Engineer: The target is a bacterial ribosomal-protein-alanine acetyltransferase: MPLHISPLAKSHFEGLRRVLDVIAREKHYLAFFVAPAAEEAYAFYRDILTHNDSHYVALFENKVIGWCDVIRKPQAALQHVGVLGMGVHPDHRRQGIATQLMQTAIAKAWENGLTRIELTVRSDNAAAIALYERHGFTQEGLLRQGFLVDGAYFDVISMALLMEQP

The starting binder is: MKEKEEYLKMFAPEAEKFMERFMKFVSKTGKENKEANRKKYEELVEEFREKIKKAGVNDEEVIQQLIDRLKGLFFQVLYKDFSPLLDES

How does it sit?

Analyst: All structures and effects here are computed predictions, not measurements. The binder's third helix lies along target residues E39 to H51. Binder D68, R69 and K71 form salt bridges with target R46, D47 and E39 respectively, while binder F75 and Y79 gather around target P36. The first helix reaches target P74 and Q75, and the tail loop runs past target M86 and R93.

Engineer: For the first trial, could P84->V cost the binder some grip?

Analyst: No, the predicted grip stays about the same. This tail proline only grazes target Y29, M86 and Y132, so there is probably little to lose when valine finds no steady partner. The starting design remains the current lead.

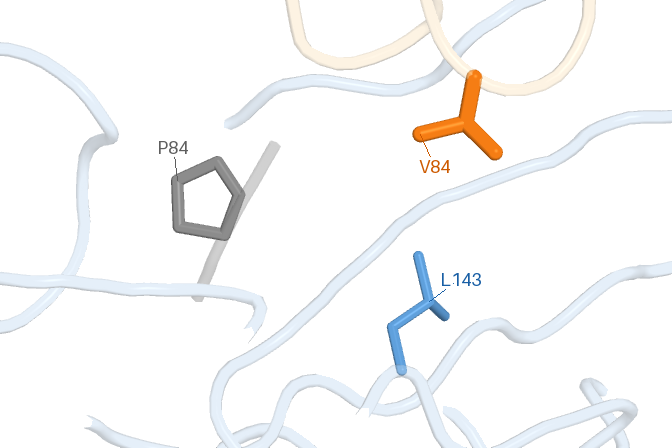
P84->V near target L143, with the old binder overlaid on the new pose; close-ups show old side chains gray, new ones orange and target residues blue. These views use one predicted model apiece and draw its polar contacts as dashes; the text counts only contacts that most of the models share.

Engineer: Does P84->Y/L86->F/S89->N compromise binding?

Analyst: Yes, predicted binding falls. Light tail contacts disappear, and the binder adopts a different pose, with its F86 meeting target A37 and E40. No single replacement can be blamed.

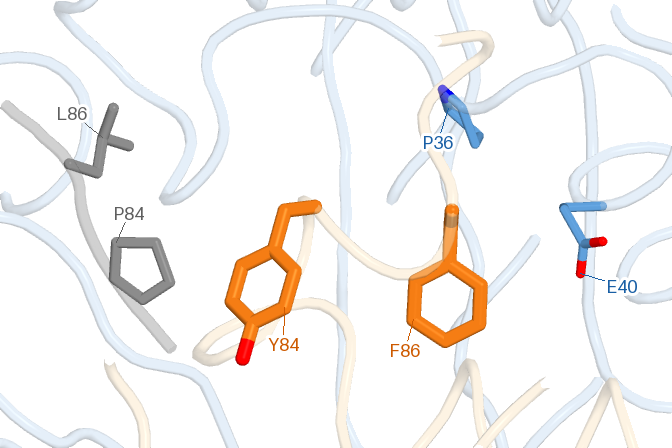
P84->Y/L86->F with target P36 and E40, the old binder overlaid on the new pose.

Engineer: My colleague thinks D68->E binds more poorly. Is that true?

Analyst: Yes, the prediction agrees. On the third helix, glutamate still touches target R46 but loses the salt bridge and the contact with target A43. The charge is unchanged, so the extra length probably misplaces it.

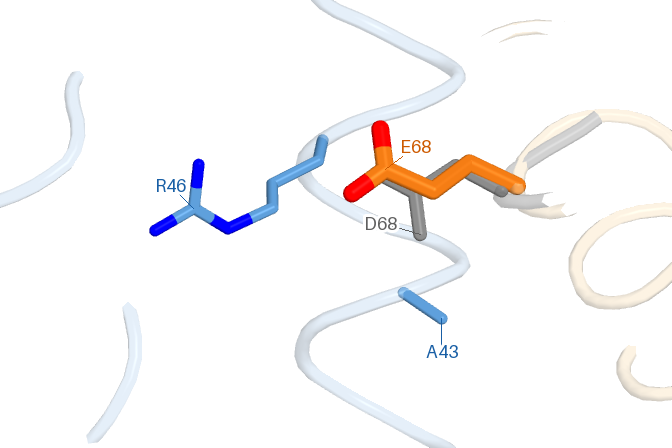
D68->E with target A43 and R46.

Engineer: I'm thinking about R69->F. Worth it?

Analyst: Probably not; predicted binding falls sharply. Phenylalanine keeps the contact with target H51 but cannot pair with the negative charge of target D47, which likely explains the loss.

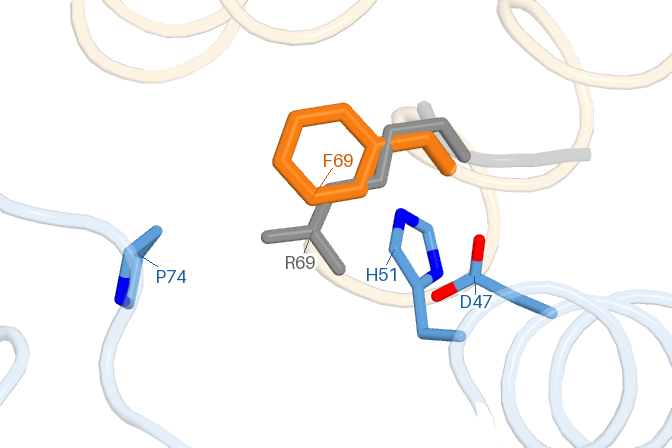
R69->F with target D47, H51 and P74.

Engineer: Could D68->N/F82->L/L85->M loosen the grip?

Analyst: Yes, the predicted grip loosens greatly. In the tail, L82 gains contacts around target T120 and V156, and M85 moves from the target's M86 area to N125. Neutral N68 loses the bridge to target R46, a plausible cause, though these replacements aren't separated.

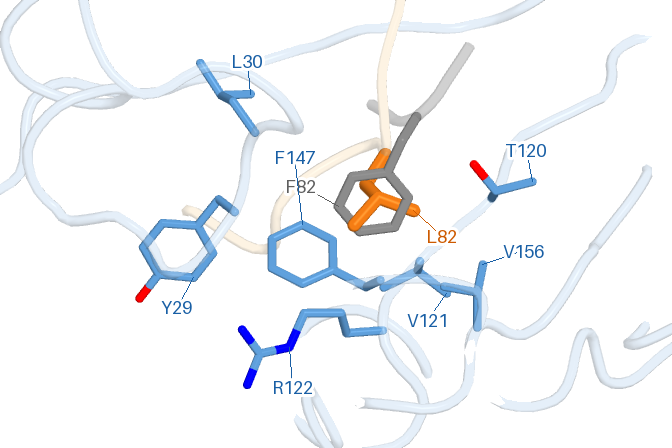
F82->L with target T120, R122, F147 and V156.

Engineer: Does F75->Y compromise binding?

Analyst: No, it's a predicted improvement and becomes the current lead. Tyrosine sits against target P36, E40, A41 and F44, just as phenylalanine does. Binder D81 gains a backbone hydrogen bond to target T120, but the contacts don't show why the added hydroxyl helps.

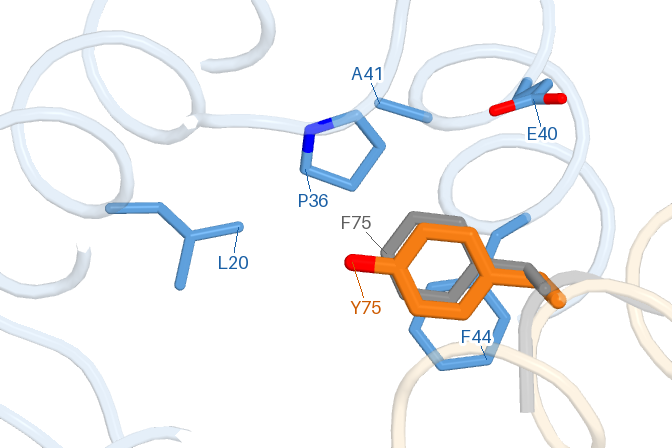
F75->Y with target P36, E40, A41 and F44.

Engineer: Is my colleague right that F82->I binds more poorly than the current lead?

Analyst: No, predicted binding is comparable. In the lead, this tail ring touches target A31, T120, F147 and V156. Isoleucine keeps only F147, suggesting that the broader contact adds little.

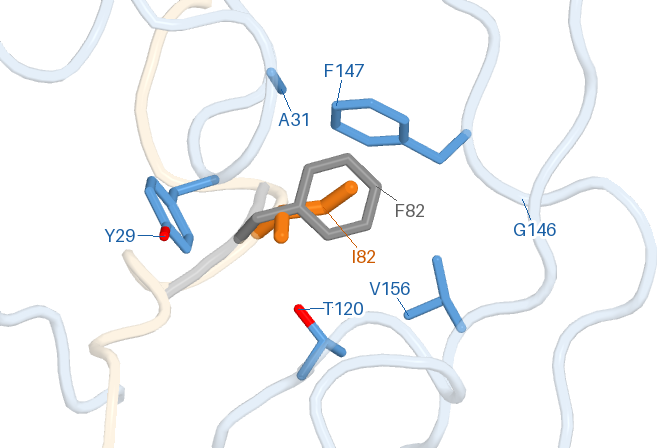
F82->I with target A31, T120, F147 and V156.

Engineer: Is S89->N worth trying alone?

Analyst: Not for binding; no change is expected. The terminal serine merely brushes target R94 and G96, and asparagine has no lasting contact.

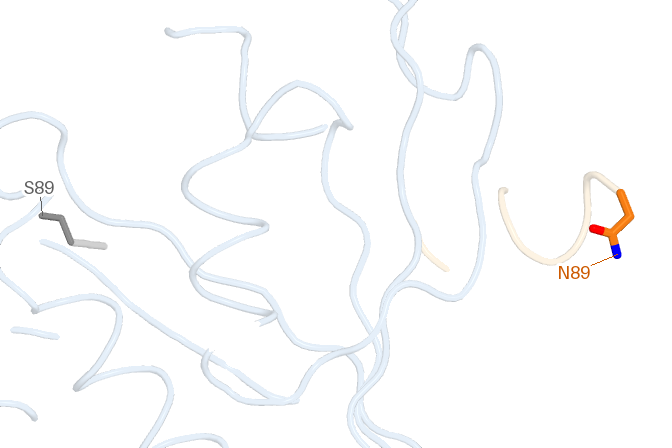
S89->N, with the old binder overlaid on the new pose and no target residue near enough to draw.

Engineer: Could L86->V cost some grip?

Analyst: No, the modelled grip holds. Leucine rests against target V88, R93 and A98, while the shorter valine meets A128. Swapping partners so cheaply suggests a loosely seated tail.

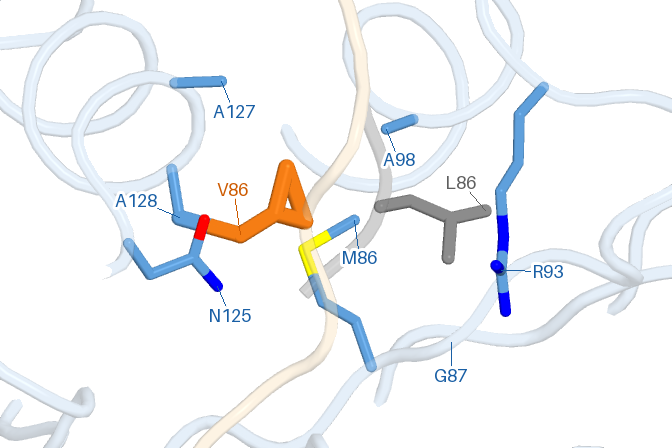
L86->V with target R93, A98 and A128.

Engineer: Does K80->R compromise binding?

Analyst: No, predicted binding improves, and this joins Y75 in the current lead. Just past the third helix, arginine keeps lysine's salt bridge to target D69 and hydrogen bond to the target's V83 backbone. Binder Q76 regains contact with target F44, although several tail contacts go. Arginine's broad charged group may serve both polar partners better.

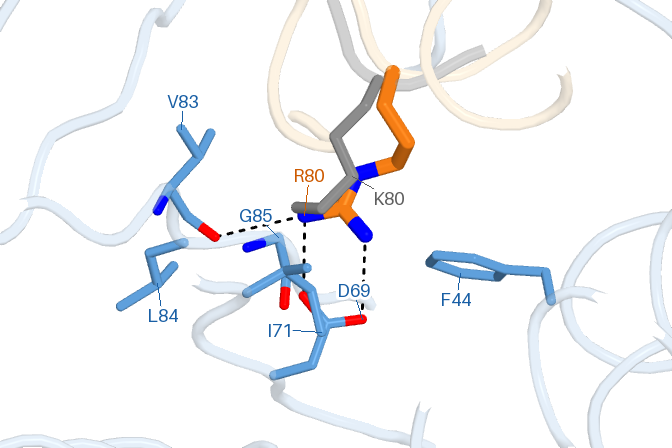
K80->R with target D69, I71 and V83.

Engineer: My colleague expects weaker binding from K24->R/L85->R/D87->E. Do you?

Analyst: No, it is predicted to be comparable. Position 24, on the first helix, has no steady contact either way, and the tail positions give up only glancing ones around target Y29.

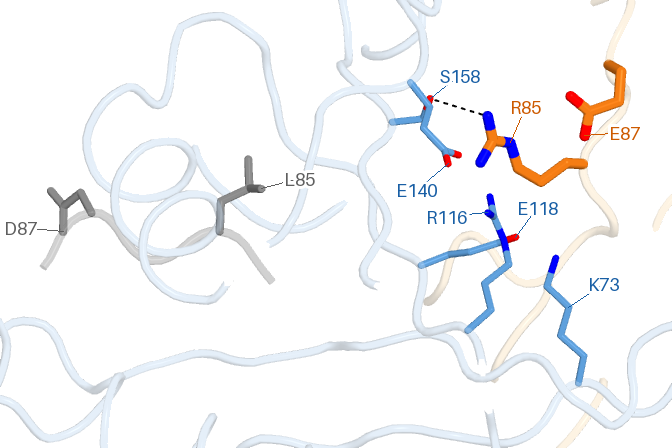
L85->R/D87->E near target R116, E118 and E140, the old binder overlaid on the new pose.

Engineer: What about E16->L/F25->H/G72->S? Worth it?

Analyst: Probably, yes. A gain is predicted, and all three enter the current lead. On the first helix, position 16 trades target Q75 for the nonpolar P74, while position 25 stays out of contact. On the third, glycine only skims target F44 and D47, whereas serine nestles against both and hydrogen-bonds to D47. Either new contact could help, but neither is tested alone.

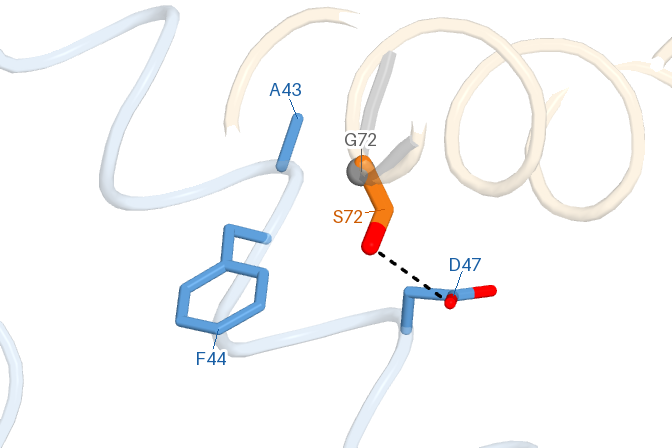
G72->S with target A43, F44 and D47.

Engineer: Could D68->F weaken the grip?

Analyst: Yes, the predicted loss is large. The ring still lies against target A43 and R46, but the salt bridge is gone. Glutamate and asparagine lose it too, so a short acidic side chain seems to be what fits.

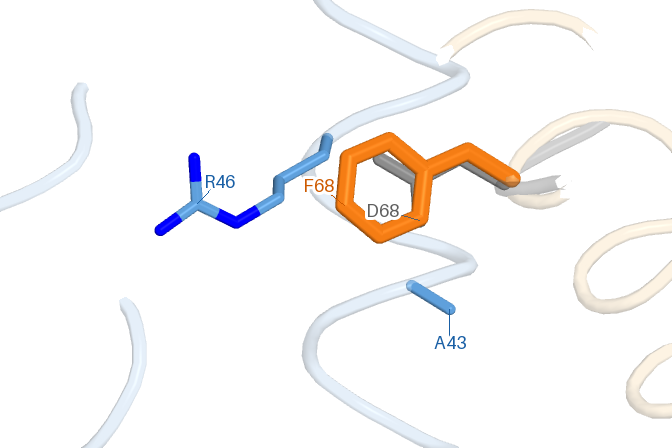
D68->F with target A43 and R46.

Engineer: Does A12->E compromise binding?

Analyst: No, it matches the current lead in the prediction. Alanine on the first helix has no steady partner, and glutamate only grazes target P74, which offers no charge to pair with.

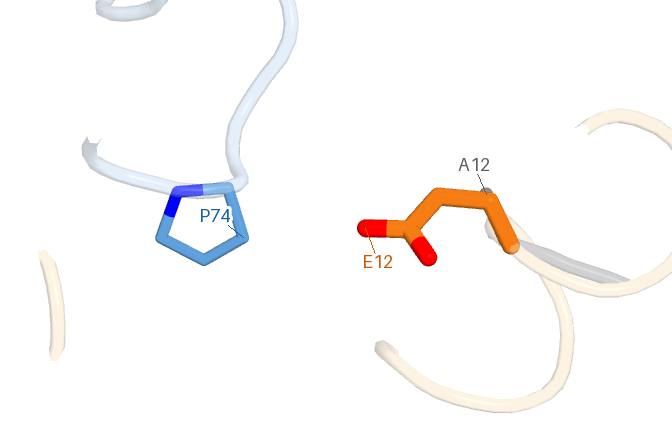
A12->E with target P74.

Engineer: Is L78->N a poorer binder, as my colleague suspects?

Analyst: Yes, it is predicted to be. This third-helix leucine hardly reaches target E40, yet with asparagine the pose shifts and binder Y41 loses E40 too. Leucine may support the binder's own structure, and asparagine is a poorer helix former.

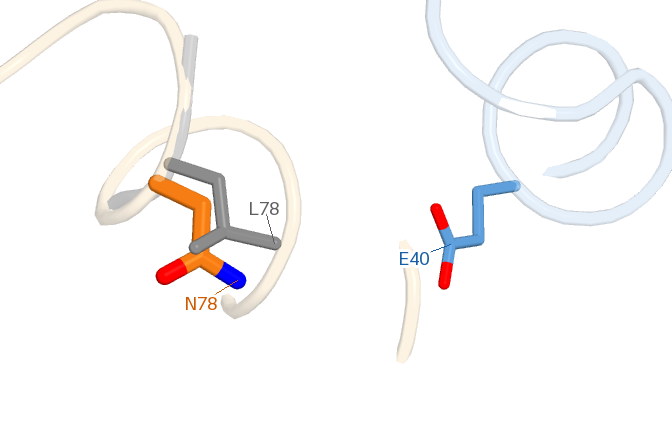
L78->N with target E40.

Engineer: Is Y75->N worth a trial?

Analyst: Probably not; binding is predicted to fall. Asparagine keeps target F44 but loses P36, E40 and A41. It seems too small and polar for a surface that either aromatic ring covers.

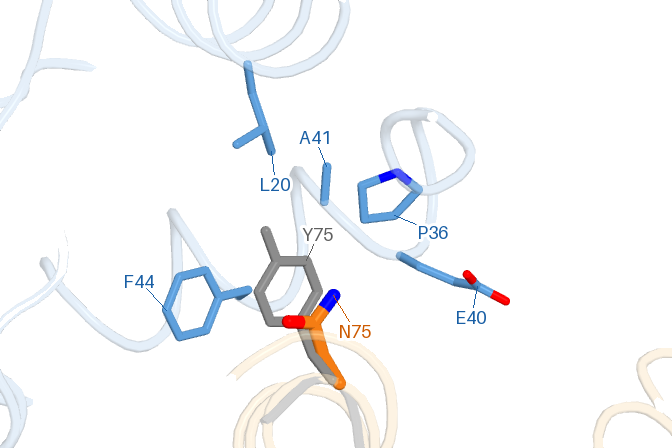
Y75->N with target P36, E40, A41 and F44.

Engineer: Could K34->E cost some grip?

Analyst: No, the computed grip is about the same, although the pose shifts. Lysine on the second helix only brushes target V34, and glutamate has no steady partner, so the charge here appears unimportant.

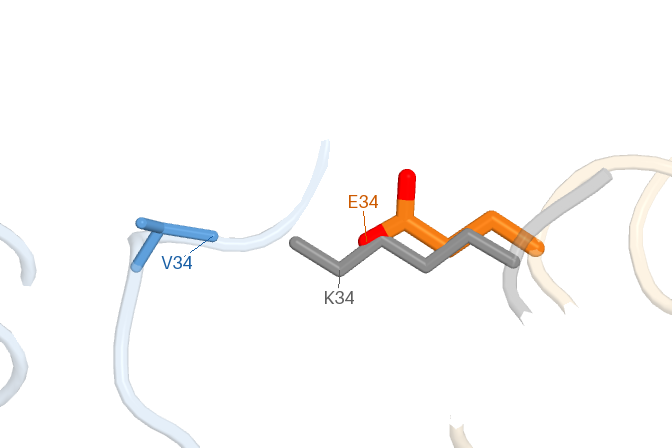
K34->E with target V34.

Engineer: Which design is best overall?

Analyst: The one carrying E16->L/F25->H/G72->S/F75->Y/K80->R. It is predicted to bind far better than the start, with a confidently modelled interface.

Its sequence is: MKEKEEYLKMFAPEALKFMERFMKHVSKTGKENKEANRKKYEELVEEFREKIKKAGVNDEEVIQQLIDRLKSLFYQVLYRDFSPLLDES

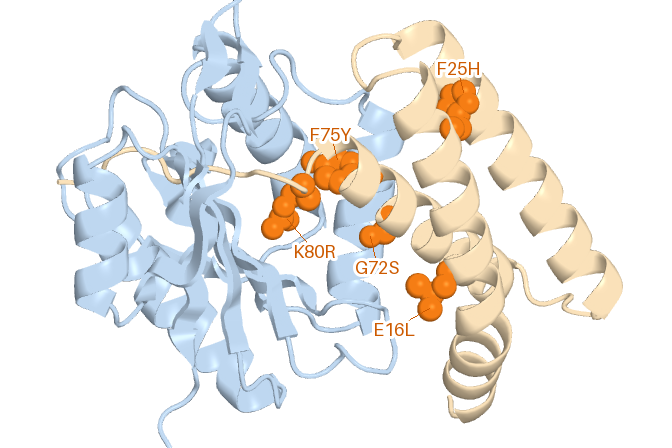
The final complex, target pale blue and binder pale orange, with side chains that differ from the start as orange spheres.

Engineer: So what does this target want from a binder?

Analyst: The predictions favor an interface carried by the third helix and the residue just after it. They favor aspartate at binder 68 facing target R46, arginine at 69 facing target D47, and arginine at 80 facing target D69. Binder 75 needs an aromatic ring, preferably tyrosine, across target P36 to F44. Serine at 72 and leucine at 16 are favored only as part of a group. Binder K71 and Y79 keep their polar links to target E39 and E40, but are never varied.

Avoid lengthening the acid at 68, trading the charges at 68 or 69 for rings, or putting asparagine at 75 or 78. Single replacements from 82 onward change predicted binding little, though combinations that repose the binder or also remove D68 fare worse.